# A minibinder on the surface of an amino-acid N-acetyltransferase

The starting design was a 78-residue minibinder that laid two helices and their connecting loop against an amino-acid N-acetyltransferase from Alphaproteobacteria. Every structure and binding outcome here came from a computed prediction of the interface, not from measurement.

Target: MDAQQVSEGFDLANPGDAVAMTELARRAYAHYIPVINAVPVPMTADYAAHIWRDDVWVLRSGTSLAASLVLIRHPDHLLIESIAVDPEEQGKGRGRQLLDWARRRAADFGLSEIRLYTNVLMTENRAWYQRAGFAETHEEQRGDKRIVHMRLTM

Starting binder: MSMIDYMKEFLEEEKKSPIPIEKERFENAMEAIVAEIKKEGEKEEAEKIYEKLKKYMEENEGKDLLDVLSSFIEELEQ

The predicted pose of the binder on its target:
């Protein structure tokens, strides 16, 4: 990959990004608290752990994060564990940009499928993923939360 | 978990990747592991181990980073 593609704005997350990733998730997900009657997982995730375990990327805007992406490699798919876009970055195609990067990472890992799951009550997210080509496959009760699994075959 | 335990877990998982690990990814991971270790005495030891690893990496420049890590762990456990 040439330097231009590497500089498509994505940086590998470093340990110093962990706090900023939590703050970004709070900005991006807090409005869902009353919708799902719970704190969304991205707001409490251990990003420091993800940084050493997983495939973790950020988009920067000045001294803050415009977006973040946590990808977990599985034997037969790439899992989008979390995706966040700063509300101030809305309308700039950041969600598509993140998804295109996830597709690139899946290809780099030799994986033909990307999966995710989200709370069934996050209806805007579900609609967005469907427009991006994800198909809902099944729902699962996880404690007091109900989640829907989705996948994209490349 | 100890620093060595974290390094072993990282090594086991990263070896499954079909693409070579980049130095930036490797160093970010080691620093994140040190940050994960909260107990004061264990953190100081983790920092010392990471300093030794950095010197070991300099002595083994050009070699595959996962191979360097694997041999480093073996030496620590001798």
């Amino acid at each position: 990959m040439d330097a231009q593609q590497v500089s498509e704005g994505f940086d590998l997350a470093n340990p110093g990004d962990a706090v900023a990733m939590t703050e970004l998730a709070r900005r991006a997900y807090a409005h869902y608290i009353p919708v799902i009657n719970a704190v969304p997982v991205p707001m409490t995730a251990d990003y420091a752990a993800h940084i050493w375990r997983d495939d973790v990327w950020v988009l920067r805007s000045g001294t803050s994060l415009a977006a973040s992406l946590v990808l977990i490699r599985h034997p037969d798919h790439l899992l989008i564990e979390s995706i966040a876009v700063d509300p101030e970055e809305q309308g700039k195609g950041r969600g598509r940009q993140l998804l295109d990067w996830a597709r690139r990472r899946a290809a780099d890992f030799g994986l033909s499928e990307i999966r995710l799951y989200t709370n069934v009550l996050m209806t805007e997210n579900r609609a967005w993923y469907q427009r991006a080509g994800f198909a809902e496959t099944h729902e699962e009760q996880r404690g007091d939360k109900r989640i829907v699994h989705m996948r994209l075959t490349m | 978990m100890s620093m060595i335990d974290y390094m072993k877990e990282f090594l086991e998982e990263e070896k499954k990747s079909p693409i070579p690990i980049e130095k930036e990814r490797f160093e970010n991971a080691m620093e994140a592991i040190v940050a994960e270790i909260k107990k004061e005495g264990e953190k100081e030891e983790a920092e010392k181990i990471y300093e030794k690893l950095k010197k070991y990496m300099e002595e083994n420049e050009g070699k595959d980073l996962l191979d360097v890590l694997s041999s480093f762990i073996e030496e620590l456990e001798q």

The binder's Y6, E9 and F10 in helix 1 and A29, A32 and I33 in helix 2 surrounded target W52. Binder R25 and N28 hydrogen-bonded to the target's backbone, and the loop rested on target D108 and F109. Each mutant was made from and compared with the reference, the best design up to that point.

## Around target W52 and F109

The first mutant combined F10W and A29L, at two positions that touched target W52 from different helices. What the pair produced was far weaker predicted binding. No reliable pose emerged. Both side chains grew, so crowding around the tryptophan was a plausible cause.

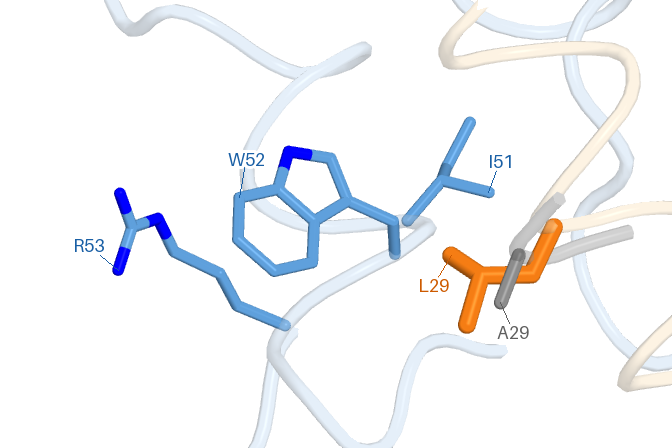
A29L overlaid on the reference pose, with the old side chain gray, the new one orange and target I51, W52 and R53 blue. Each close-up shows one of several predicted models, with close polar atoms joined by dashes; only those that persist from model to model count as bonds in the text.

P18S changed a loop proline lying against target F109, and I33V shortened a side chain touching target W52. The predicted consequence was greatly weakened binding. The binder could not be placed with confidence. A looser loop and less nonpolar cover for the two aromatic rings may both have contributed.

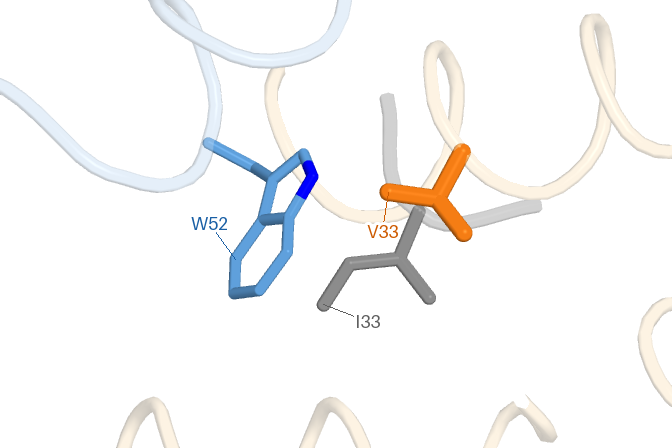
I33V overlaid on the reference pose beside target W52.

S17G and I19P altered the loop, where S17 grazed target R73 and F109 and I19 lay on target D108 and F109. With them came A32W, at a helix 2 alanine nestled among target P15, I51 and W52. This mutant lost much of its predicted affinity. It had no dependable pose, but a tryptophan probably could not fit the alanine's space, and glycine and proline may have reshaped the loop.

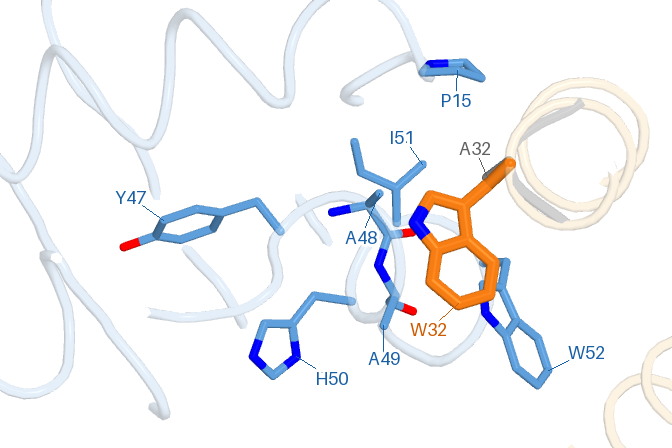
A32W overlaid on the reference pose among target P15, A48, I51 and W52.

## Helix 2 beside target A48

Y6K replaced a tyrosine on target W52, E24K a glutamate on target L12, and E36V a glutamate that touched target A48 and A49 near the acidic D46. Predicted binding went up, and this mutant became the reference. Binder K6 still lay against the tryptophan, K24 made no lasting contact, and V36 rested on target A48. Removing the repulsion from target D46 while offering the alanine a nonpolar partner was a likely benefit, although no change was tested alone.

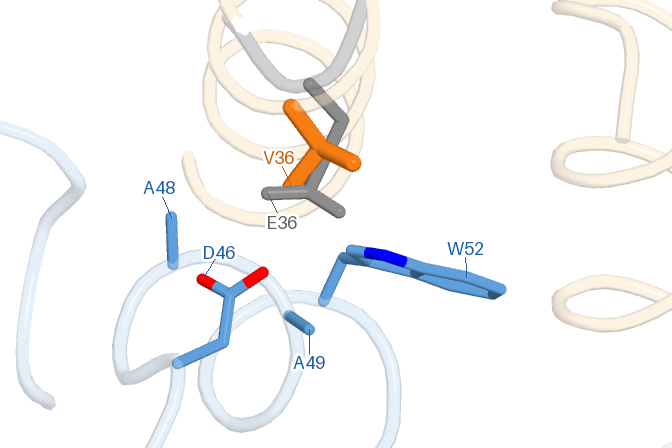
E36V with target D46, A48, A49 and W52.

E22S in the loop and A35M in helix 2 changed two residues with no persistent target contact. When they were introduced, modelled binding improved, and both were carried forward. Binder S22 only brushed target L12, whereas M35 reached target P15 and A48. The long, flexible methionine probably extended the nonpolar interface, though the serine may have shared in the gain.

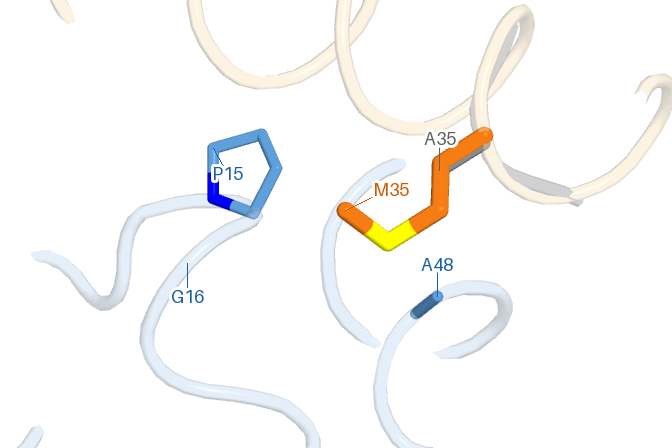
A35M with target P15, G16 and A48.

## Helix 1 and the loop

K6I replaced the lysine on target W52, and P18Y the proline on target F109. For this binder, the pair hindered predicted binding. I6 kept its contact and binder V36 also reached the tryptophan, but Y18 found no stable partner, and a salt bridge from binder K39 to target D46 disappeared. Losing the proline's fit against the phenylalanine was one plausible cause.

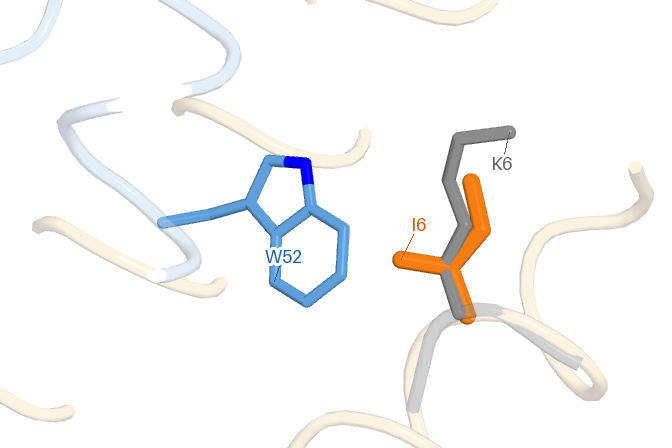
K6I beside target W52.

E9W replaced a glutamate that touched target W52 and formed a salt bridge with target R53. It came with S17D and K24V, at positions lightly touching target R73 and F109, and target L12, respectively. Together they produced much weaker computed binding. Binder W9 lay on target W52 and R53, D17 met target F109, and V36 reached target W52, while V24 made no lasting contact. Gone were the bridge to R53, binder E13's hydrogen bond to target R73 and binder K39's bridge to target D46. The added packing apparently could not repay the lost polar interactions.

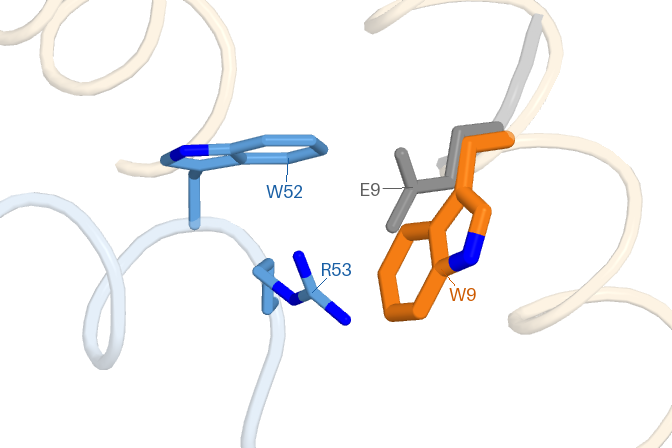
E9W with target W52 and R53.

I19L changed the loop residue on target D108 and F109, and I37T a helix 2 residue with no regular target contact. The consequence was strengthened predicted binding, and the mutant became the reference. L19 kept the same partners and T37 stayed clear of the target, while binder R25 lost its contact with target L12 and binder K39 its bridge to target D46. The contacts did not explain the gain, but they suggested that this bridge was dispensable.

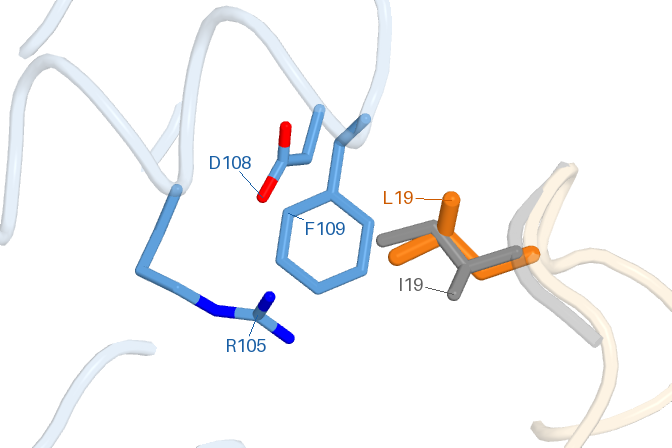
I19L with target R105, D108 and F109.

## Across both helices

K16D reversed a charge in helix 1 that grazed target R73, and V36F enlarged the helix 2 residue on target A48. The mutant was predicted to lose a great deal of affinity. No trustworthy pose was found. An aspartate near an arginine was not an obvious liability, so the phenyl ring's bulk seemed the likelier problem, though the two effects were not separated.

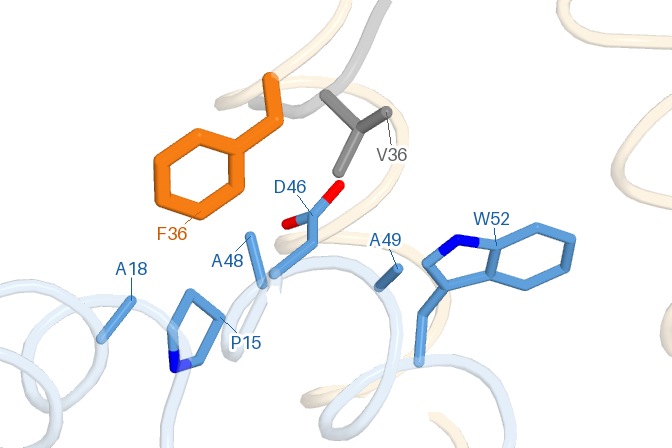
V36F with target P15, D46, A48, A49 and W52.

R25L replaced the arginine that hydrogen-bonded to the backbone of target I51, W52 and D54, and I33Y enlarged a neighbour of target W52. Modelled binding went down sharply. The binder's placement became uncertain. A leucine side chain cannot donate those hydrogen bonds, and the tyrosine may have crowded the tryptophan.

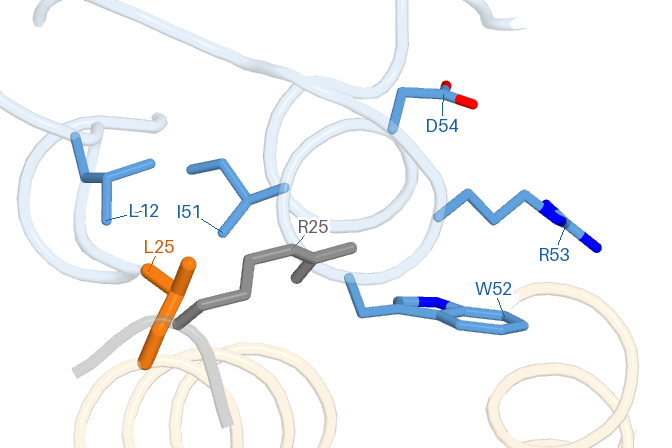
R25L overlaid on the reference pose with target L12, I51, W52, R53 and D54.

E13K changed the residue joined to target R73 by a backbone hydrogen bond, L19N the leucine on target D108 and F109, and I33T the isoleucine on target W52. With these introduced, predicted binding weakened greatly. There was no reliable pose to inspect. Two nonpolar contacts had become polar and a positive charge had been put near an arginine, any of which could have been costly.

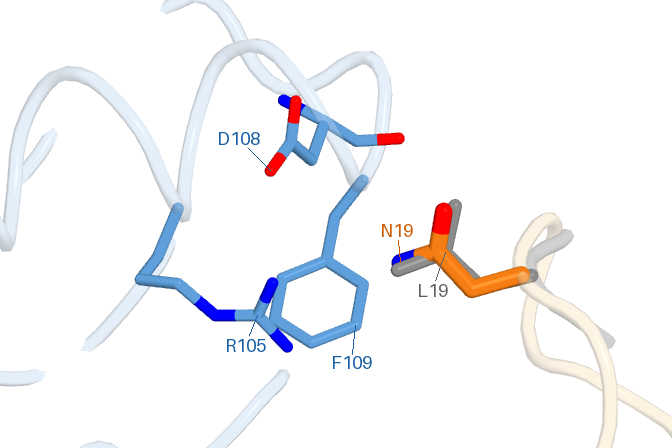
L19N overlaid on the reference pose with target R105, D108 and F109.

E9Q neutralized the glutamate that touched target W52 and paired with target R53, while E31V changed a helix 2 residue on target P15. In the prediction, the pair severely hindered binding. Q9 held no steady contact and V31 only skimmed target R26, outside the original site. The binder appeared to have moved, perhaps because the salt bridge had helped to locate it.

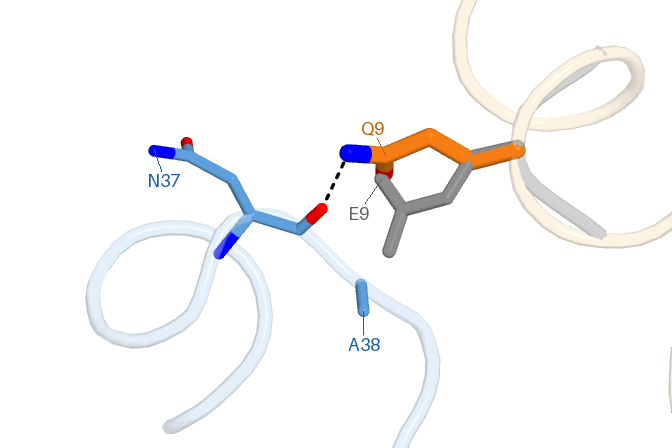
E9Q, with the reference binder overlaid on the mutant's pose near target N37 and A38.

S17G, at the loop serine grazing target R73 and F109, was next paired with A32V, at the alanine among target P15, I51 and W52. The computed consequence was much weaker binding. No convincing pose resulted. Even valine may have been too large here, but both mutants at position 32 also carried S17G, so a more flexible loop remained an alternative explanation.

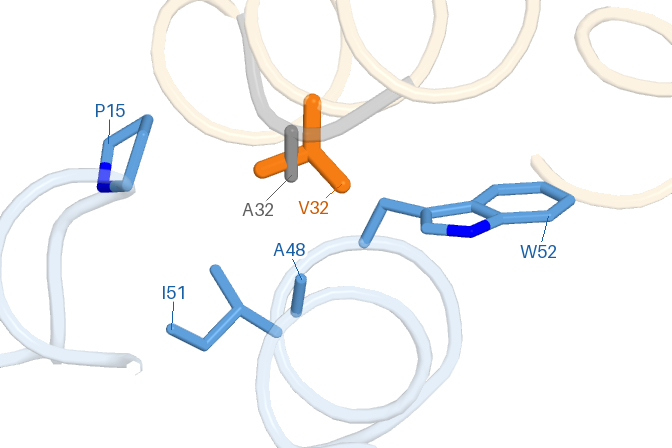
A32V with target P15, A48, I51 and W52.

## Hydrogen bonds to the target's backbone

R25H changed the arginine bonded to the backbone of target I51, W52 and D54, and K39H a helix 2 lysine in slight contact with target D46 and A48. This mutant lost predicted affinity. H25 lay against target L12 without those bonds, H39 had no stable partner, and binder K24 lost a contact with target L12. Histidine was probably too short to span the backbone groups that arginine reached.

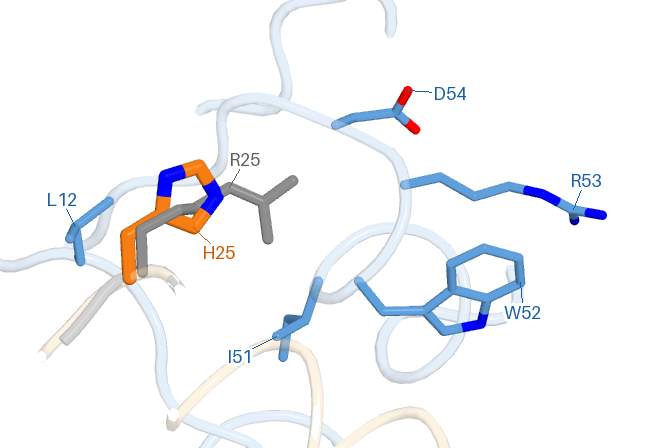
R25H with target L12, I51, W52, R53 and D54.

K6M replaced the lysine on target W52, and N28S shortened an asparagine that hydrogen-bonded to the backbone of target A13 and touched target N14 and P15. Predicted binding fell steeply. The pose was left uncertain. Serine may have been unable to reach the backbone, though a cost from the methionine could not be excluded.

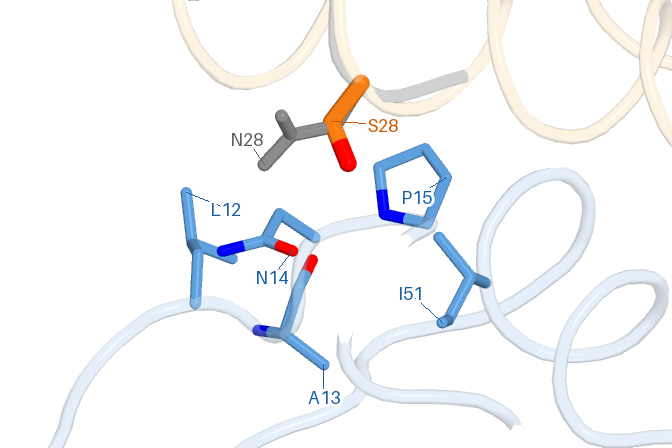
N28S overlaid on the reference pose with target A13, N14 and P15.

E9D shortened the acid beside target W52 and R53, and R25M replaced the arginine bonded to target I51, W52 and D54. Once both were introduced, modelled binding was far weaker. D9 retained its packing and salt bridge, whereas M25 merely rested on target L12, which binder K24 no longer touched. The missing backbone hydrogen bonds were the likeliest cause, consistent with the other replacements of R25.

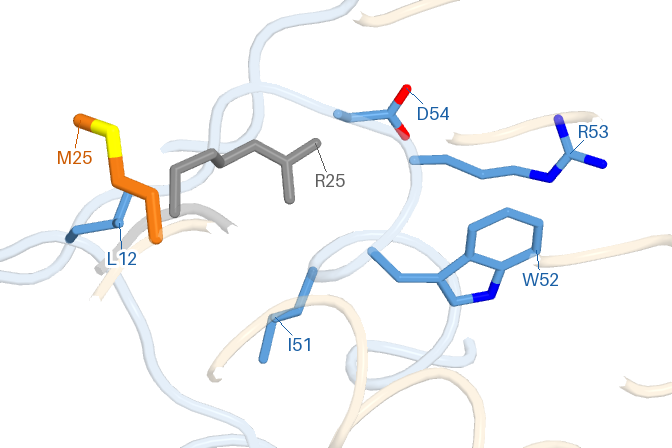
R25M with target L12, I51, W52, R53 and D54.

## The whole interface

The best design carried Y6K, I19L, E22S, E24K, A35M, E36V and I37T. It was predicted to bind far better than the starting design, with a confidently modelled interface.

Final binder: MSMIDKMKEFLEEEKKSPLPISKKRFENAMEAIVMVTKKEGEKEEAEKIYEKLKKYMEENEGKDLLDVLSSFIEELEQ

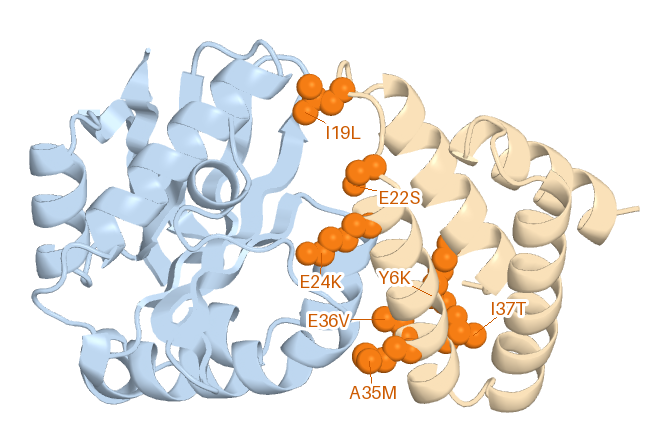
The final complex, with the target pale blue, the binder pale orange and side chains that differ from the start as orange spheres.

The predictions favored a binder that enclosed target W52 with K6, E9, F10, A29, A32 and I33, keeping alanines at 29 and 32, larger nonpolar side chains at 10 and 33, and an acid at 9 for target R53. They also favored binder R25 and N28 as hydrogen-bond partners for the target's backbone, and E13 beside target R73. At the edges, nonpolar residues fared best: P18 and L19 on target F109, M35 across target P15 and A48, and a compact, uncharged V36 near target D46.

The changes to avoid, each inferred from mutants with several changes, were added bulk at binder positions 10, 29, 32, 33 or 36, smaller or polar residues at 33, glycine or added proline in the loop, and loss of the acid at 9 or the hydrogen-bonding side chains at 25 and 28.